# Mutating a nanobody against an actinomycete N-acetyltransferase

The target is an N-acetyltransferase from Actinomycetes: MCADPAGADLSVVGEVEALPVEIEPADFVPADFVPADFVVPGPPTFVFGGVTMRLAPLGPAHCESDLAAWTTSIEHIRSTPGFPWHGWPPADGTFTVAENLADMRMHAEHFFTRVGFTWTVLVDGEDASWRVVGCVYVYPDADPEYDAYVRTWVTGEYGALDVQLREAVVDWLAREWPFRAGRYDSSD

The starting nanobody, numbered sequentially along its chain: QVKLEESGGGLVQAGRSLRLSCAASEHAFSRLTLGWFRQAPGKERESVAVIFPSSGSTSYADSVKGRFTISRDNAKKTLYLQMNSLKPEDTAVYYCAASLAAHVGWLSWGQGTQVTVSS

Co-folded model of the target and the binder:
């Protein structure tokens, strides 16, 4: 189980847990990826026919469902634009729970320090349950023509919604984020 | 600014070994995801191997798995690629790269080192 040892859930209304370790950004990360006065928008919800996909900041509470999501969809994710070129997900799916938890904590720290923003994609069940079905990454691009490099994936189960999710994310970023030009690895 | 500088490339006979190094000038080196990439003439750049910062977990392209080993020395801020049982199809310019995480983009790249494998 990939629970945060402190029991914190960053999605819980009215409570914010301090991150356990202070992280200094790498020297290559732009100091101004987003303007200092930019307020990160509240989590969006997208509806595609009968499916509601809720985005939330990726964190430790999502670890178990996130690990299940990508390890059961490796082939699908690796066929998604942008993923064959980055060495993740590993073809043999060898990440342990502890390794995935470390990634969850790293993404949460990036979000808090504003060096990159990772959003988990959730679908809710009728009993207040939820599970991870995708992910959205909004990070600096190495090419100065672009303000951000954006990638999305969904599980194989939701593969029919790959394009719809990507398009909804593109529209959301254009409306509510300070980017003039985003890079999206999409053939569509 | 992170500067990444590869070394160790050259001409080598098929079946032999070569070790590449990548020196980094980055204070946060131990927290970075690091990778080796390659680009053969007329082909797209491809991922060869990735090493993660937490446990040192690694990921390899299928074409090199079992022959290549990625490693890092955080004290020397150096990334390595040990390439064994080299084949002519391994001929490429090899690049080291650094990222905050493998699945979010590669922000810093070396200039590349040529590896040529003759039959």

All structures and outcomes here are computational predictions, not assay measurements.

## A28I, F52M and V104Y

The binder's A28 touched target A26, F52 met target F95, and V104 lay against target Y137 and Y139. With these three mutations in place, predicted binding fell sharply. No reliable pose emerged, so the cause was unclear, and the starting design was kept.

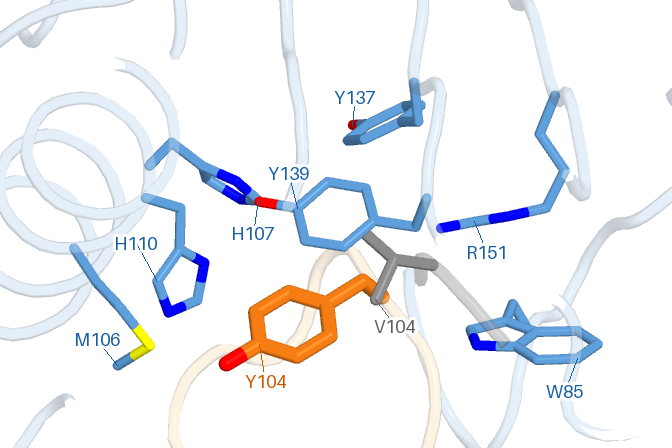
V104Y near target Y137, Y139 and R151, with the old side chain gray, the new one orange and target residues blue. The close-ups each come from a single predicted structure, whose polar contacts are dashed; a bond that most other predictions lack is treated as absent in the text.

## R31P, S99A and L100P

R31 grazed target I23 and E24, S99 brushed target F28, and L100 nestled among target F28, V29, H110 and Y139. When this set was introduced, modelled binding weakened and the pose became uncertain. Proline may have removed leucine's packing or bent a loop, but no mutation was isolated.

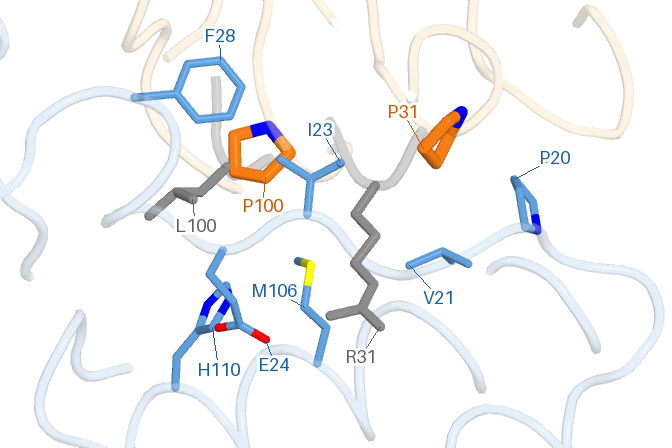
L100P and R31P near target I23, E24, F28 and H110.

## E26W, A102S and L107H

E26 touched target A26 and hydrogen-bonded to the backbone of the like-charged D27. A102 skimmed target H86, W88 and R151, while L107 contacted target F28, P140 and D141. Together, the mutations compromised predicted affinity. Without a dependable pose, the loss could not be traced.

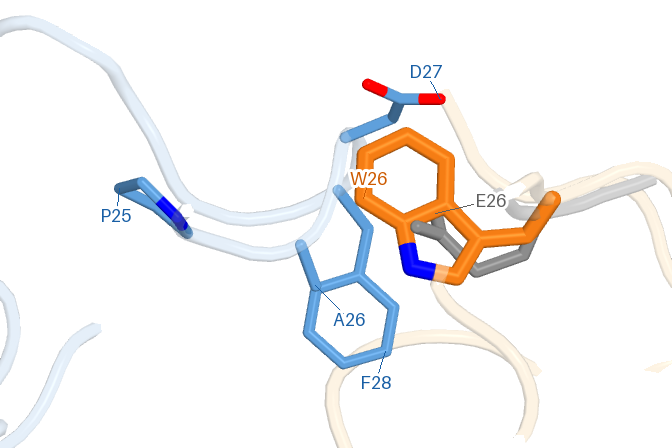
E26W laid onto the earlier pose, near target A26, D27 and F28.

## S99A, G105P and W106E

In CDR3, S99 brushed target F28, G105 grazed target H86, Y149 and R151, and W106 leaned on and hydrogen-bonded to H86. Expected binding was greatly diminished by this trio. The candidate could not be placed reliably; a stiffened loop or the missing indole ring might have contributed.

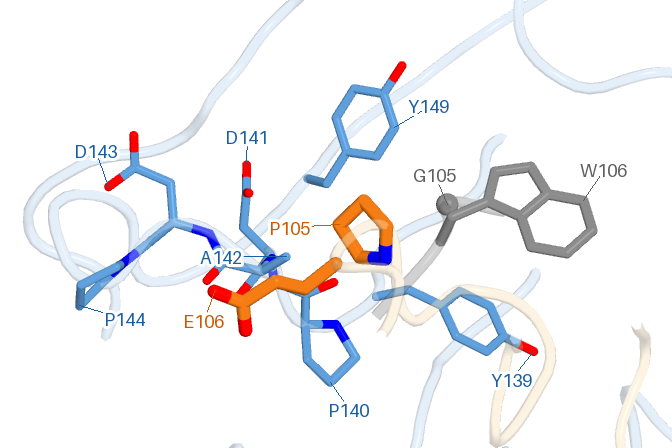
G105P and W106E laid onto the earlier pose, near target Y139, P140 and Y149.

## T58P, H103R and V104I

T58 had no lasting target contact. H103 sat among target W88, H107 and Y137, hydrogen-bonding to H107 and, through its backbone, to R151; V104 touched target Y137 and Y139. These mutations improved predicted binding, making this the best design so far.

R103 formed a salt bridge with target D66 and a hydrogen bond to Y137, keeping the W88 and R151 contacts. I104 touched Y139 and made a backbone hydrogen bond to R151, while P58 made no stable contact. Arginine's reach toward an acid plausibly helped, although the mutations were not separated.

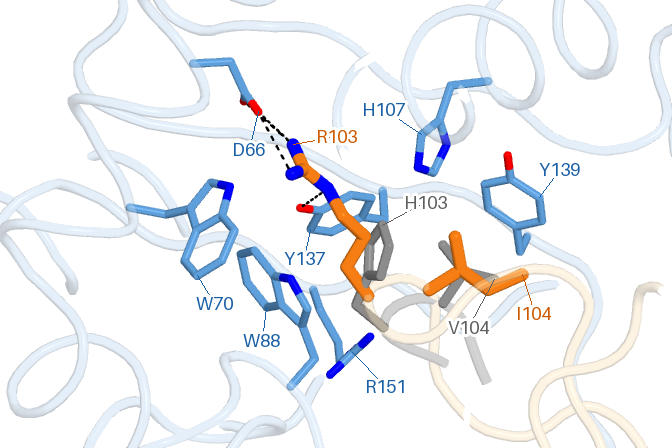
H103R and V104I near target D66, W88, Y137, Y139 and R151.

## S108L

The binder's S108 rested against target F28. With S108L in place, computed binding fell, and the mutation was dropped. Leucine touched the same ring and gained no new partner, so the contacts did not explain the decline.

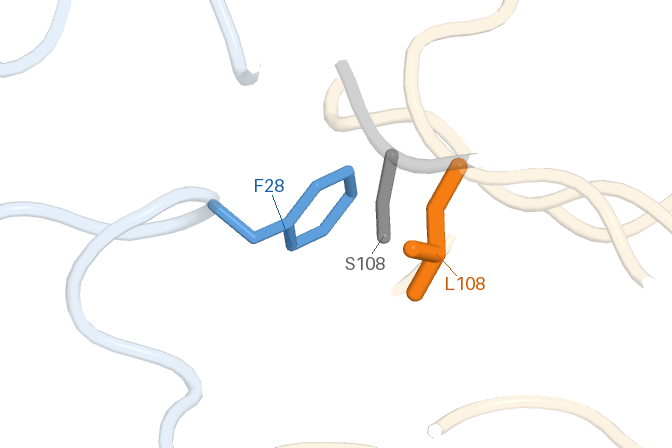
S108L beside target F28.

## A98H, S99L and W106Y

A98 and S99 lay at the edge of target F28, and W106 rested on target H86. When these mutations entered the best design so far, predicted binding was severely weakened. No trustworthy pose remained, leaving crowding near F28 and the loss of tryptophan as possible causes.

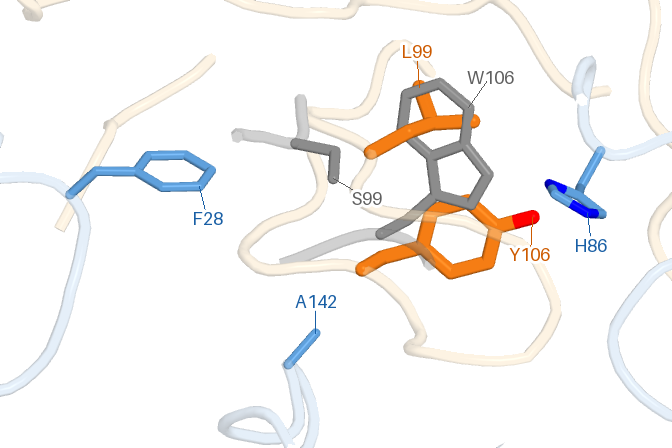
W106Y and S99L laid onto the earlier pose, near target F28, H86 and A142.

## A98R

A98 made only glancing contact with target F28. Introduced alone, A98R gave a lower modelled affinity. Arginine found no steady partner, while binder L100 lost target V29 and L107 lost F28. The long, charged side chain probably disturbed the neighboring hydrophobic packing.

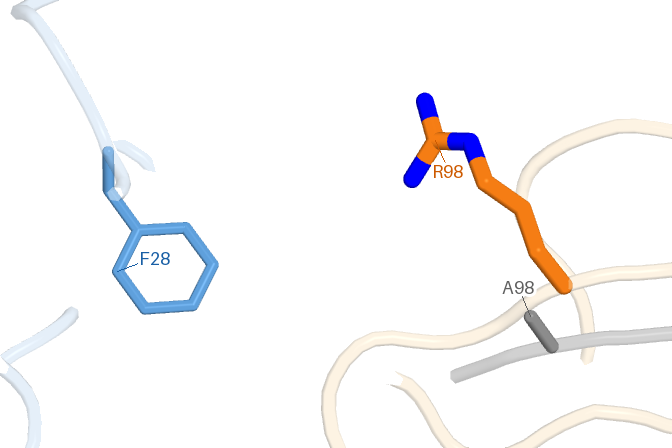
A98R near target F28.

## I104W

I104 lay against target Y139, its backbone hydrogen-bonded to target R151. Predicted binding was greatly diminished by I104W. Tryptophan touched both Y137 and Y139, and the backbone bond switched to target H86. Despite the added aromatic contact, the ring was probably too bulky for this site.

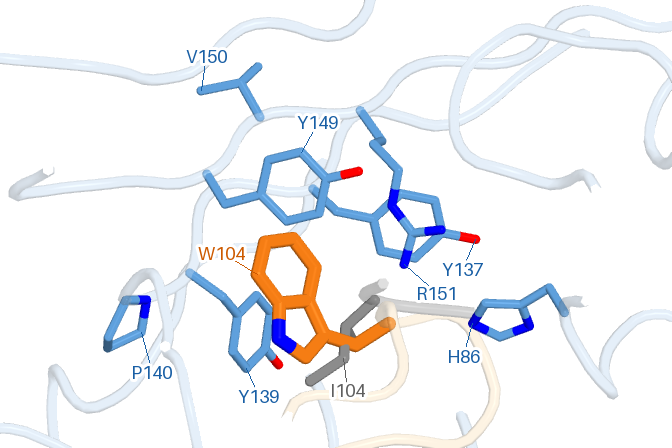
I104W near target H86, Y137, Y139 and R151.

## A102L

A102 sat against target W88. When introduced into this binder, A102L impaired expected binding. Leucine reached target F95 as well as W88, but the pose shifted and binder L100 lost target H110. The extra bulk seemed to buy a local contact at the expense of the overall fit.

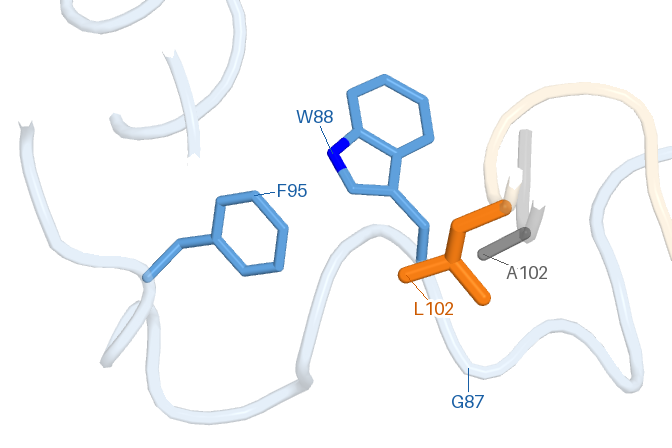
A102L near target G87, W88 and F95.

## S54Q, I104L and L107F

S54 touched target E99, I104 engaged target Y139 and R151, and L107 met target F28. With all three mutations in place, predicted binding fell steeply. Q54 now touched target A102, and F107 retained F28. L104 contacted target H107, Y137 and Y139 but lost the backbone bond to R151. These changes did not single out a cause.

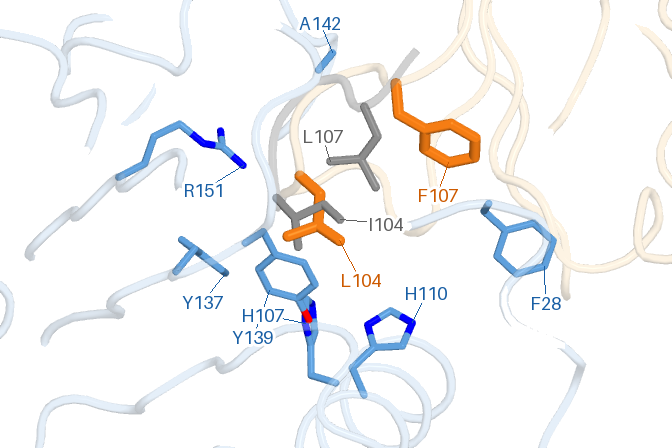
I104L and L107F near target F28, H107, Y137 and Y139.

## E26V, R103K and I104N

E26 touched target A26 and hydrogen-bonded to F28's backbone. R103 paired with target D66, and I104 lay against target Y139. When this combination was introduced, computed binding weakened.

V26 lost steady contact, and K103 paired with target D103 instead of D66. N104 hydrogen-bonded to target R151 and the backbones of Y137 and Y149. These bonds may not have repaid the losses elsewhere or the cost of burying a polar group.

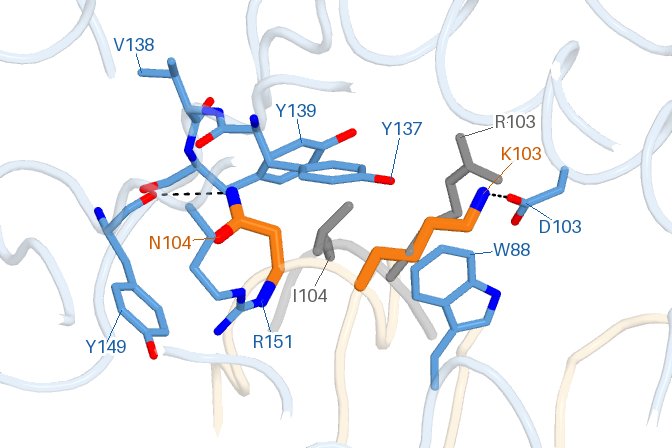
R103K and I104N near target W88, D103, Y137, Y149 and R151.

## I104V

I104 still touched target Y139 and made its backbone bond to target R151. Restoring the original valine improved predicted affinity, and this candidate became the best design so far.

V104 kept Y139 and made a backbone hydrogen bond to target H86, while binder L107 gained target P140 and D141. Tryptophan had also bonded to H86, so valine's smaller size was the likelier advantage. The reversal also indicated that the earlier gain came from H103R, T58P or both.

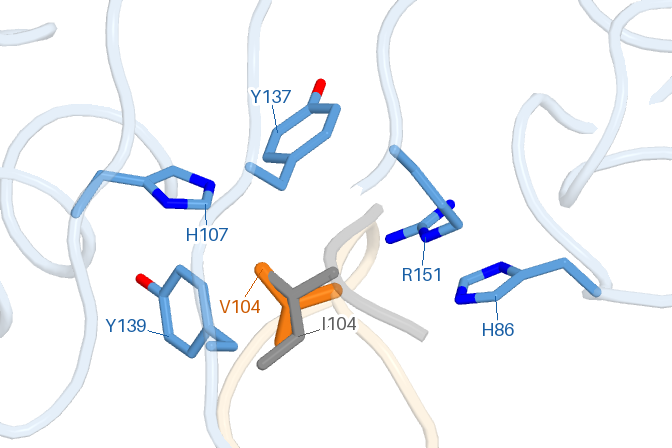
I104V near target H86, Y137, Y139 and R151.

## F52W, R103V and L107W

F52 touched target F95, and L107 met target F28, P140 and D141. R103 now bridged target D66 and D103 amid W88, H107 and Y137. Modelled binding was greatly diminished by these mutations, and no credible pose was found. Valine could not form those salt bridges, though either tryptophan might also have interfered.

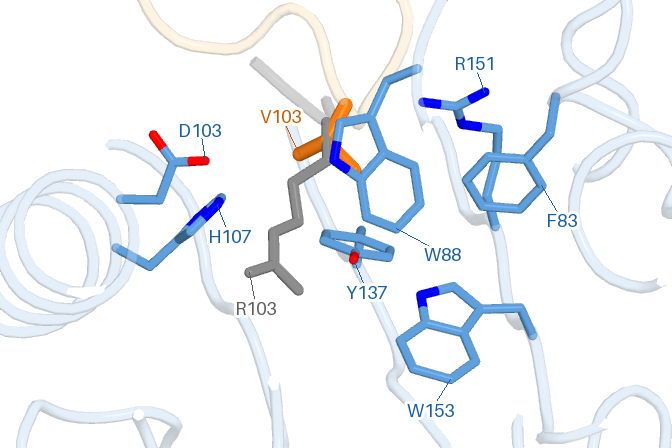
R103V near target W88, D103, H107 and Y137.

## G105N

G105 only skimmed target H86, Y149 and R151. When introduced into this binder, G105N improved predicted binding and was kept. Asparagine hydrogen-bonded to the backbone of target P140 and settled against Y149. These gains apparently outweighed lost contacts, including binder K65's salt bridge with target D92 and L107's contact with target D141.

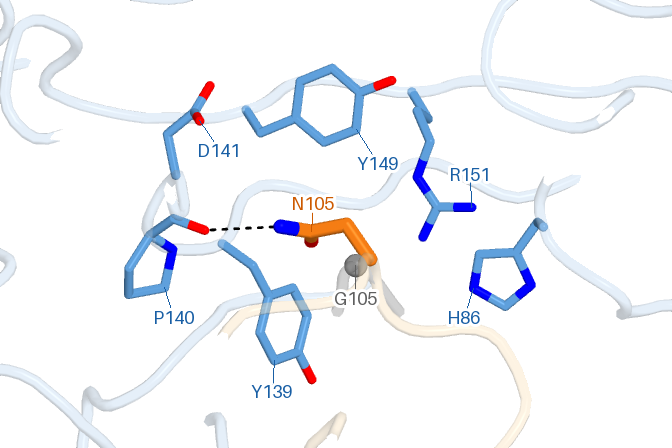
G105N near target H86, P140, Y149 and R151.

## The final design

The best design overall carried T58P, H103R and G105N, and was predicted to bind far better than the start, with a confidently modelled interface.

Its sequence: QVKLEESGGGLVQAGRSLRLSCAASEHAFSRLTLGWFRQAPGKERESVAVIFPSSGSPSYADSVKGRFTISRDNAKKTLYLQMNSLKPEDTAVYYCAASLAARVNWLSWGQGTQVTVSS

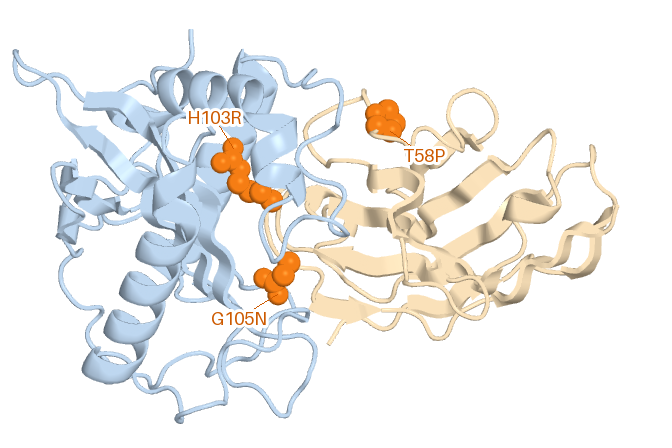
The final complex, with the target pale blue, the binder pale orange and side chains differing from the start as orange spheres.

## What this target wants from a binder

The predictions favored an interface carried mainly by CDR3. At binder position 103, arginine reached the target's helical acids D66 and D103 while lying among W88, H107 and Y137, although its benefit was never separated from T58P. Position 104 favored compact valine against target Y139, and position 105 favored asparagine, whose amide could bond to the target's P140 backbone.

Binder L100 and L107 supplied hydrophobic contacts around target F28, W106 held target H86, and F52 met target F95. These four were changed only in combinations, all predicted to bind worse, so their individual importance remained uncertain.

The predictions argued against added bulk at binder positions 98, 102, 104 and 108. Larger side chains sometimes touched more of the target, yet the small residues there gave better modelled binding.